Client: The target is an RsbT co-antagonist protein RsbRD N-terminal domain-containing protein from Archangiaceae, possibly just one domain of it: MGMLGHTDIQTTMGLSQLIERHRQEVIVRWKEMVRTLSDARHLSEESLENHVPDLLDWLVVRLRDRDAADVYGSQMLSRVHAFQRVGDDFDLVEVLAELAVLRDVLLGVWAEQPGEASPAEVIQLNRDLDDVVAVCTTEFARQILAKYGAPREATQAMGP

The starting binder is a nanobody, numbered sequentially along its chain: EVQLVESGGGLVQPGGSLRLSCAASGRTDGIRIVGWFRQAPGKGRELVASILVSTGDTYYPDSVEGRFTISRDNAKRMVYLQMNSLRAEDTAVYYCAALVVLEDGIPRLYWGQGTQVTVSS

Structure prediction before any mutation:
């Protein structure tokens, strides 16, 4: 099937297929590193993973078929992830750190497989990750105000 | 493989309320997230609510927080959007969307056809 490595590939493995082959390793390495964050330390495995496995799978599809994995799906996953991290009491630095860890793990997997996946594909992945970071951080900032601010009706009275 | 049908749109005065429904059919066992998007004339689609099927966790942007509520009835395979304190800027076509992962592991986003909400004085 699509994510199962269709045989349209040449003599080198594409980045989407490389990530799919190493999916379990990526998620495990990401969790191990994120667990070192102060507010991630005691989360259950399910809460720690949150939406990252689905986000990872979405990014893989985007590398292969940008129409099948459009920007609205990326926005949905990114915003829901950010909202959950407010509920997990993460601060902004921790949200940035966990996304940087995901980037580092993905780049590490690529670097450990010499000759696989082109640098152009890696540049595309990094651009998609930058978009995820932008949506996550913007939404996180908005949600911090909503969680710790006044009730909605009262906020209309708080002007500049 | 998943079909979504919205209903409940219509004309309402500012300050009024409206409840949208989204009926899901087909391979609904793979639905991970259901969300509501809206699209005002000449603008892109904006996510206004979502609910994670596994945990029931909900999400809302600032523009609708405290006014909109998403909920789900698993037995009826329905998702609802309760819209209160409606404003003129809420006028849009509202779309139900579902992020689905089936046995092939490929995530896909499915869309309904949309339902018009018009807030007019």
């Amino acid at each position: 099937m699509g994510m199962l490595g269709h045989t349209d590939i040449q003599t080198t493995m594409g980045l989407s297929q490389l990530i799919e082959r190493h999916r379990q390793e990526v998620i495990v390495r990401w969790k191990e590193m994120v667990r070192t964050l102060s507010d991630a330390r005691h989360l259950s495995e399910e809460s720690l993973e949150n939406h990252v496995p689905d986000l990872l799978d979405w990014l893989v599809v985007r590398l292969r078929d940008r129409d099948a994995a459009d920007v609205y799906g990326s926005q949905m996953l990114s915003r829901v992830h950010a909202f959950q991290r407010v509920g997990d009491d993460f601060d902004l630095v921790e949200v940035l750190a966990e996304l940087a860890v995901l980037r580092d793990v993905l780049l590490g997997v690529w670097a450990e497989q010499p000759g696989e996946a082109s640098p152009a594909e890696v540049i595309q992945l990094n651009r998609d990750l930058d978009d995820v970071v932008a949506v996550c951080t913007t939404e996180f900032a908005r949600q911090i105000l909503a969680k710790y601010g006044a009730p909605r009706e009262a906020t209309q009275a708080m002007g500049p | 493989e998943v079909q979504l049908v919205e209903s409940g749109g219509g004309l309402v005065q500012p300050g009024g309320s409206l409840r949208l429904s989204c009926a899901a059919s087909g391979r609904t066992d793979g639905i991970r997230i259901v969300g509501w998007f809206r699209q005002a004339p000449g603008k892109g689609r904006e996510l206004v609510a979502s609910i994670l099927v596994s945990t029931g966790d909900t999400y809302y942007p600032d523009s609708v927080e405290g006014r909109f509520t998403i909920s789900r009835d698993n037995a009826k395979r329905m998702v609802y959007l309760q819209m209160n304190s409606l404003r003129a800027e809420d006028t849009a076509v509202y779309y139900c969307a579902a992020l689905v992962v089936l046995e092939d592991g490929i995530p896909r986003l499915y869309w309904g056809q949309g339902t018009q909400v018009t807030v007019s004085s």

What is the site like?

Consultant: All structures and binding effects here are inferred by computation, not observed. The site is mostly helical. The target's W58, V61, Y72, M76, L77, V80 and F83 offer hydrophobic surface, bordered by polar residues such as H51, D54, D57, R79, E139 and Q143.

The binder's CDR3 covers target W58 with L99, P107 and L109, while framework F37, R45, L47 and W111 gather around target Y72 and M76. In CDR1, R32 forms a salt bridge with target D54, and in CDR2, Y59 lies against target R79, V80, F83 and E139. Each variant is compared with the working design, the best so far.

Client: What do the binder mutations D57->Y and Y59->V in CDR2 do, with G105->N in CDR3?

Consultant: Predicted binding is reduced. Y57 adds contact with target F83 and Q84, and N105 only grazes target D57. V59 keeps the tyrosine's neighbors but cannot make its hydrogen bond to target E139. That loss may matter, though the mutations cannot be judged separately. The starting design stays.

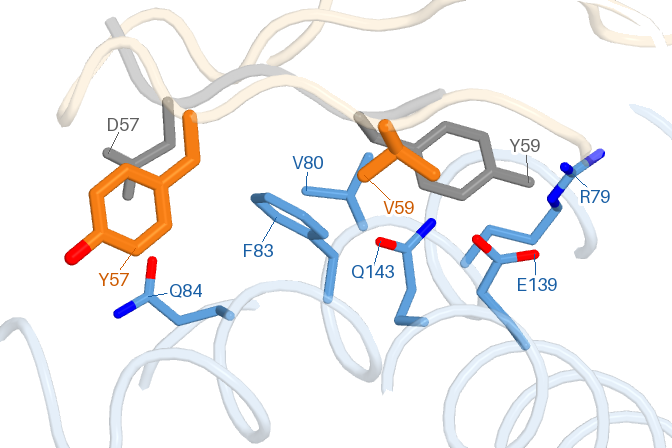
Binder Y59->V and D57->Y near target R79, F83, Q84 and E139, with old side chains gray, new ones orange and target residues blue. Here and below, any dashes link polar atoms that lie close in one sampled model; some don't hold up in repeat predictions, and the text doesn't count them.

Client: And P107->K with L109->V, both in CDR3?

Consultant: Predicted affinity decreases sharply, and no reliable bound arrangement emerges. P107 rests on target D57, W58 and V61, and L109 on W58 and Y72. Adding a charge and shortening the leucine may spoil that hydrophobic cover.

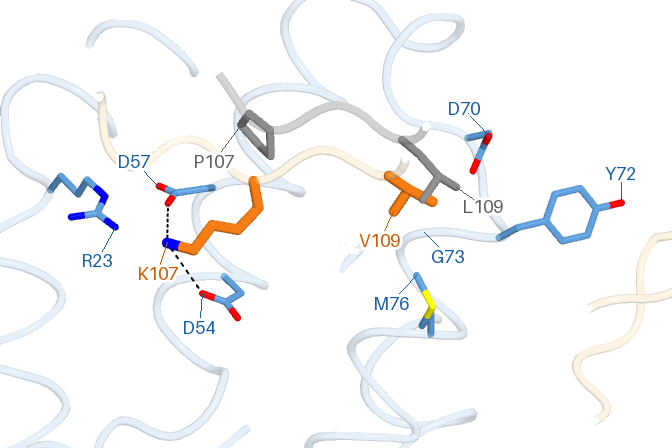
Binder P107->K and L109->V near target D54, D57, Y72 and M76.

Client: What about D57->N with Y59->A in CDR2?

Consultant: This variant is predicted to bind better and becomes the working design. The binder's aspartate only brushes target Q84, whereas the neutral asparagine hydrogen-bonds to it and lies against F83. A59 gives up the tyrosine's packing and its bond to target E139, while binder I33 gains contact with target V80. This pair alone cannot show which mutation helps.

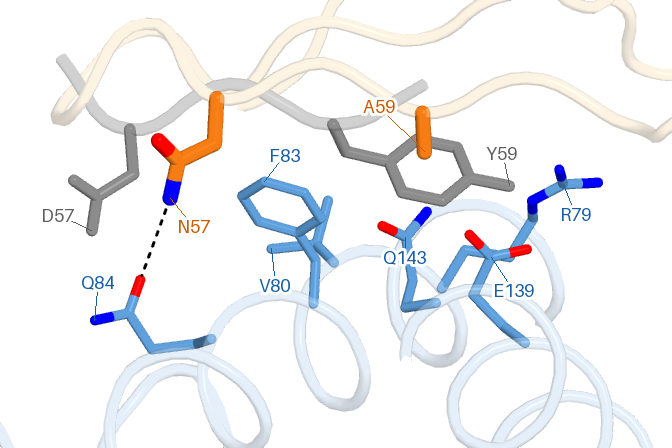
Binder Y59->A and D57->N near target F83, Q84 and E139.

Client: Suppose A59->Y puts the tyrosine back?

Consultant: That is predicted to be beneficial, and it is carried forward. The ring again spans target R79, V80, F83 and E139 and hydrogen-bonds to E139, apparently outweighing the contacts binder I33 loses with target L77 and V80. The working design now differs from the start only by D57->N, so that mutation is favorable in itself.

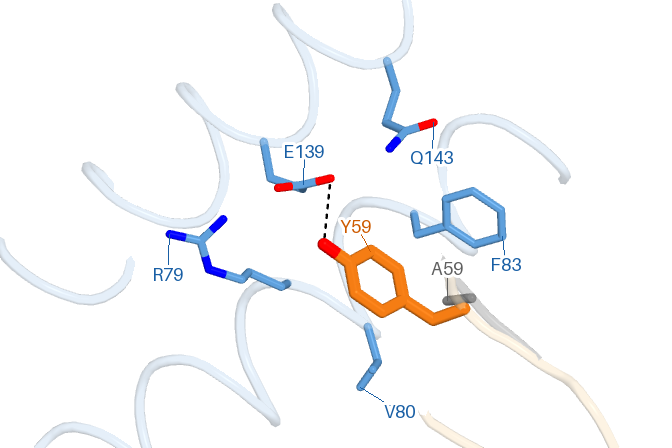
Binder A59->Y near target R79, V80, F83 and E139, with the old binder laid onto the new pose.

Client: How do I106->Y and P107->A fare in CDR3?

Consultant: The variant is far inferior by the score, and its placement on the target is uncertain. I106 has only slight contact with target V61 and R64, but P107 sits against W58. Alanine offers less surface there and frees the backbone, which could unsettle the loop, although the bulky Y106 might also be responsible.

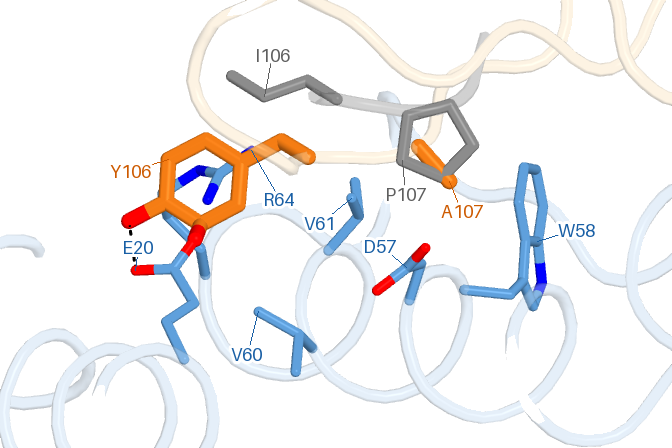
Binder I106->Y and P107->A near target D57, W58, V61 and R64.

Client: What happens with I33->H in CDR1, plus L99->H and P107->Y in CDR3?

Consultant: Predicted binding is greatly reduced, with no dependable model of the complex. I33 meets target M76, and L99 meets W58 and L77. The more polar histidines may suit those greasy partners poorly, but the effect of replacing P107 is mixed in.

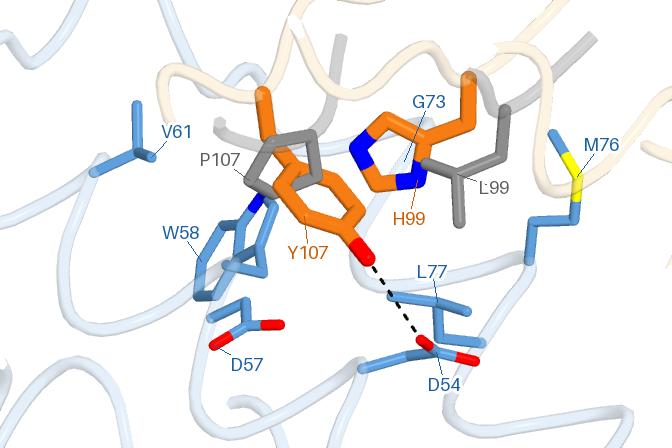
Binder P107->Y and L99->H near target W58, M76 and L77.

Client: And L52->I in CDR2 with R108->E in CDR3?

Consultant: The pair is predicted to be strongly deleterious, and the binder finds no convincing position. L52 lies on target H51, and R108 just reaches W58. These modest contacts do not explain so large a drop. One possibility is that glutamate is unwelcome at a site with several acidic residues.

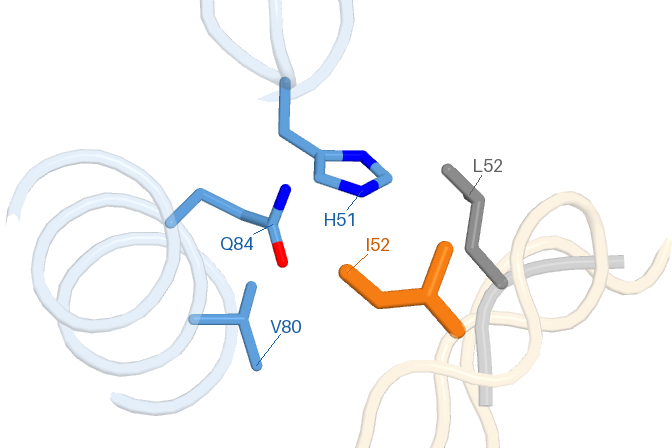
Binder L52->I near target H51, V80 and Q84.

Client: How about R32->E in CDR1, with L52->V and Y59->A in CDR2?

Consultant: This variant is predicted to bind much worse. The salt bridge to target D54 gives way to two negative charges close together. V52 contacts target V80 instead of H51, and A59 again forfeits the ring's contacts. The binder shifts, and its P107 leaves target V61. Repulsion plausibly adds to the known cost of alanine at 59.

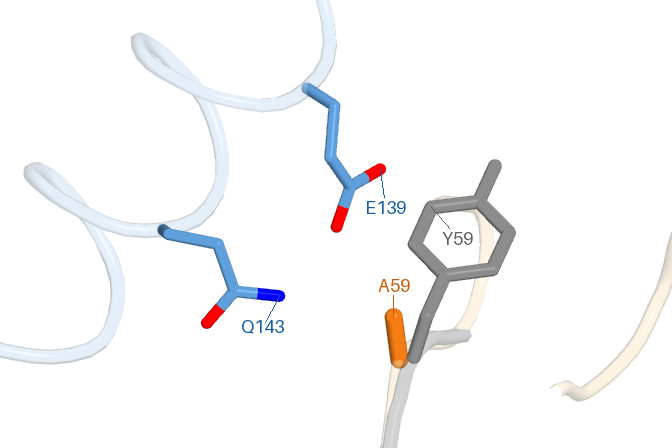
Binder Y59->A near target E139 and Q143, with the old binder laid onto the new pose.

Client: What of I33->Y in CDR1, with G105->T and P107->I in CDR3?

Consultant: Predicted affinity increases, and all three mutations enter the working design. Y33 keeps the isoleucine's contact with target M76, extends to L77, and hydrogen-bonds to H51 and D54. A ring tipped with a hydroxyl seems suited to this boundary between greasy and polar surface.

I107 retains target D57 and W58 and trades V61 for D54, while T105 makes only light contacts. Binder R108 now rests on target A68 and W111 hydrogen-bonds to target D70, although L52 loosens from target H51. The credit belongs to the set, but proline is evidently not required at 107.

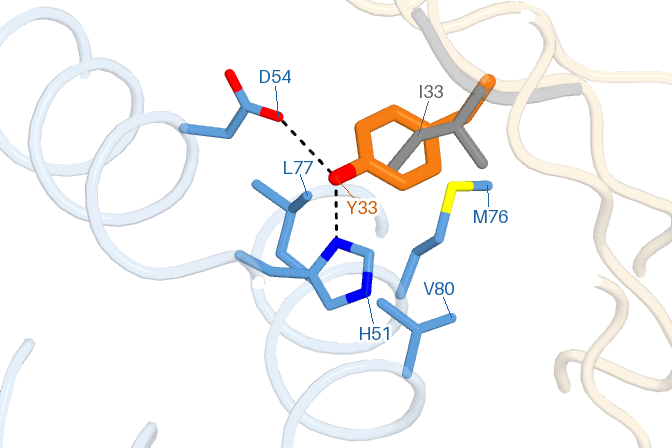
Binder I33->Y near target H51, D54, M76 and L77.

Client: What follows from G35->I in CDR1, with L99->Y and L109->V in CDR3?

Consultant: The variant is inferior by the score. I35 gains contact with target M76, and Y99 stays on W58 and L77, but V109 leaves W58 for D70, Y72 and M76. The binder shifts, so its F37 and R45 lose target Y72 and its Y33 loses M76. New hydrogen bonds form, yet they seem not to repay the disturbed packing.

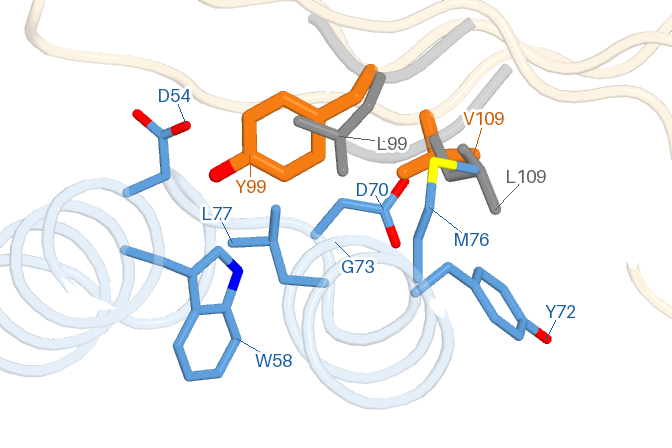
Binder L109->V and L99->Y near target W58, D70, Y72 and M76, with the old binder laid onto the new pose.

Client: And Y59->F in CDR2, with D104->K and L109->R in CDR3?

Consultant: Predicted binding is severely reduced, and the docking is too uncertain to read. F59 lacks the hydroxyl for target E139, K104 reverses a charge at the rim near target R23 and D57, and R109 puts a charge where leucine fits against target W58 and Y72. Any of these could contribute.

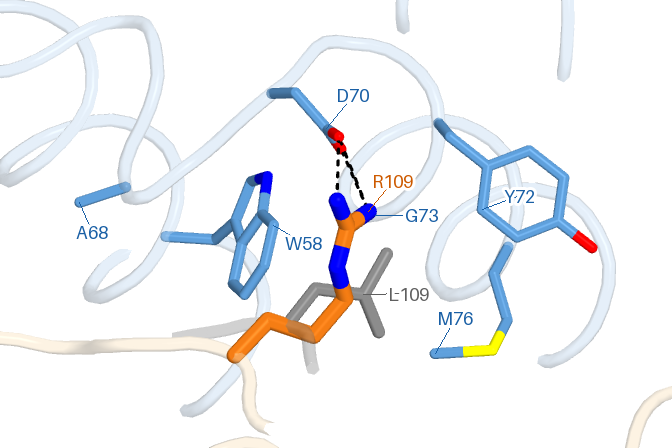
Binder L109->R near target W58, D70 and Y72.

Client: What about S50->D and L52->S in CDR2, with I107->F in CDR3?

Consultant: Together they are predicted to be highly deleterious. F107 touches target D54 and L77 but loses the isoleucine's hold on D57 and W58. D50 brings a charge near hydrophobic target M76, which binder Y33 no longer covers, and S52 makes no lasting contact. Both the lost packing and the misplaced charge are plausible causes.

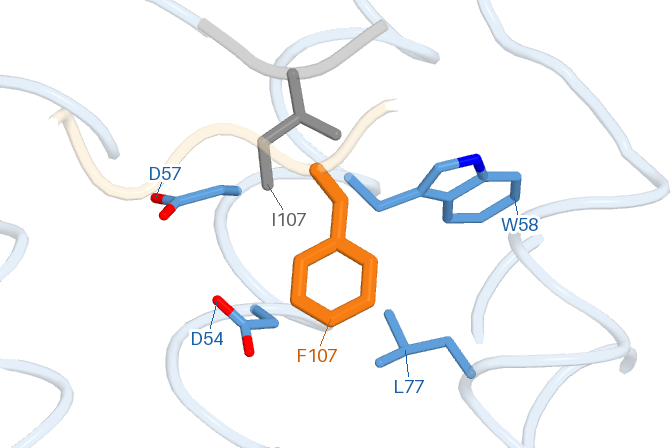
Binder I107->F near target D54, D57, W58 and L77.

Client: What does Y59->D do on its own?

Consultant: Predicted affinity decreases steeply. The aspartate forms a salt bridge with target R79 and a hydrogen bond to Q143, but it abandons V80 and F83 and sits near the like-charged E139. Binder Y60 also loses its backbone hydrogen bond to target Q143. A new salt bridge appears to be a poor exchange for the tyrosine's broad fit.

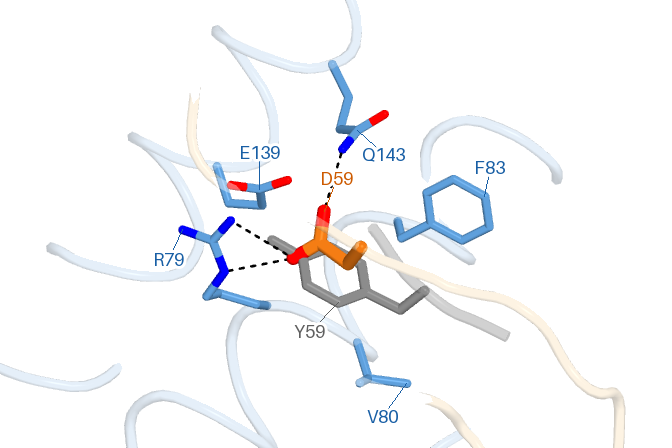
Binder Y59->D near target R79, F83, E139 and Q143.

Client: And Y59->D combined with I107->Y in CDR3?

Consultant: This is predicted to bind far worse than the working design. Y107 keeps the isoleucine's partners and adds a hydrogen bond to target D54, but binder L109 comes off target W58. D59 again pairs with target R79, this time without an evident clash with E139, which suggests the missing ring matters beyond any repulsion. Y107 does not rescue it.

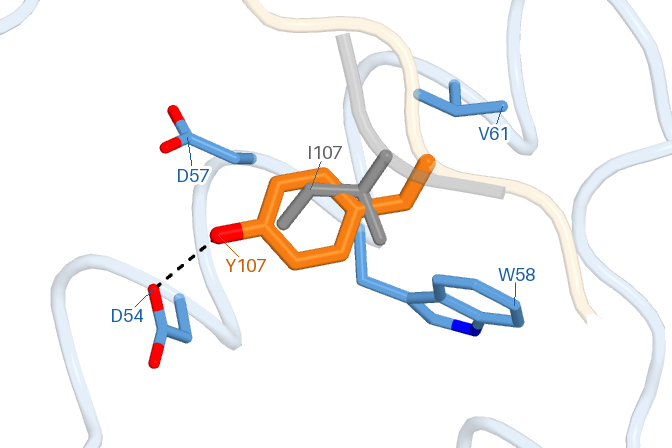
Binder I107->Y near target D54, D57 and W58.

Client: What about Y33->I in CDR1, with T105->S and R108->E in CDR3?

Consultant: The variant is markedly inferior by the score. I33 holds only target M76, losing the hydrogen bonds to H51 and D54. E108 leaves target A68, and S105 stays peripheral. This fits an important role for Y33, but R108->E also appears in an earlier variant with a large predicted loss, so the cause remains open.

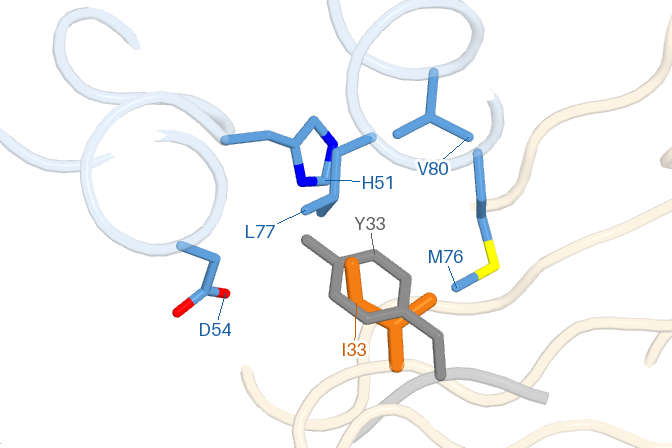
Binder Y33->I near target H51, D54, M76 and L77.

Client: Which design is best overall?

Consultant: The one carrying I33->Y, D57->N, G105->T and P107->I: EVQLVESGGGLVQPGGSLRLSCAASGRTDGIRYVGWFRQAPGKGRELVASILVSTGNTYYPDSVEGRFTISRDNAKRMVYLQMNSLRAEDTAVYYCAALVVLEDTIIRLYWGQGTQVTVSS

It is predicted to bind far better than the start, and its interface is modelled with confidence.

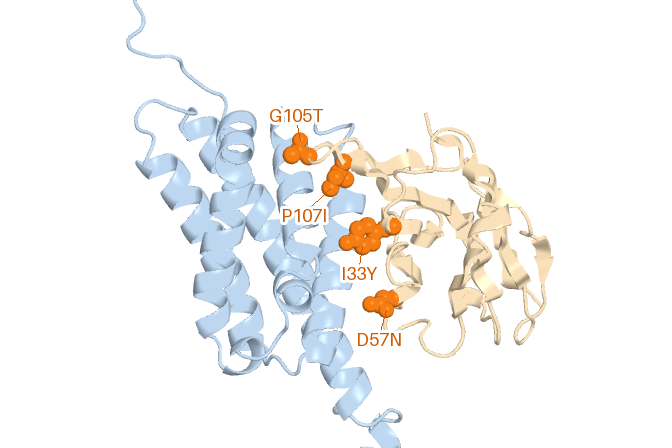
The whole final complex, with the target pale blue, the binder pale orange and side chains that differ from the start as orange spheres.

Client: So what does this target want from a binder?

Consultant: The predictions favor a hydrophobic center with tyrosines bridging to its polar edges. The firmest case is binder Y59, covering target R79, V80 and F83 and hydrogen-bonding to E139. Asparagine is preferred over aspartate at binder position 57, although it is not a main contact in the final complex.

The other preferences come from combined mutations and are less certain. They favor binder Y33 linking target M76 and L77 to H51 and D54, positive R32 facing target D54, and R108 beside target A68. Aliphatic L99, I107 and L109 suit target W58, while the binder's F37, R45, L47 and W111 enclose target Y72 and M76.

They argue against small or acidic residues at binder position 59, acids at 32, 50 and 108, charges on the hydrophobic patch, and changes in size that pull the binder off target W58, Y72 or M76.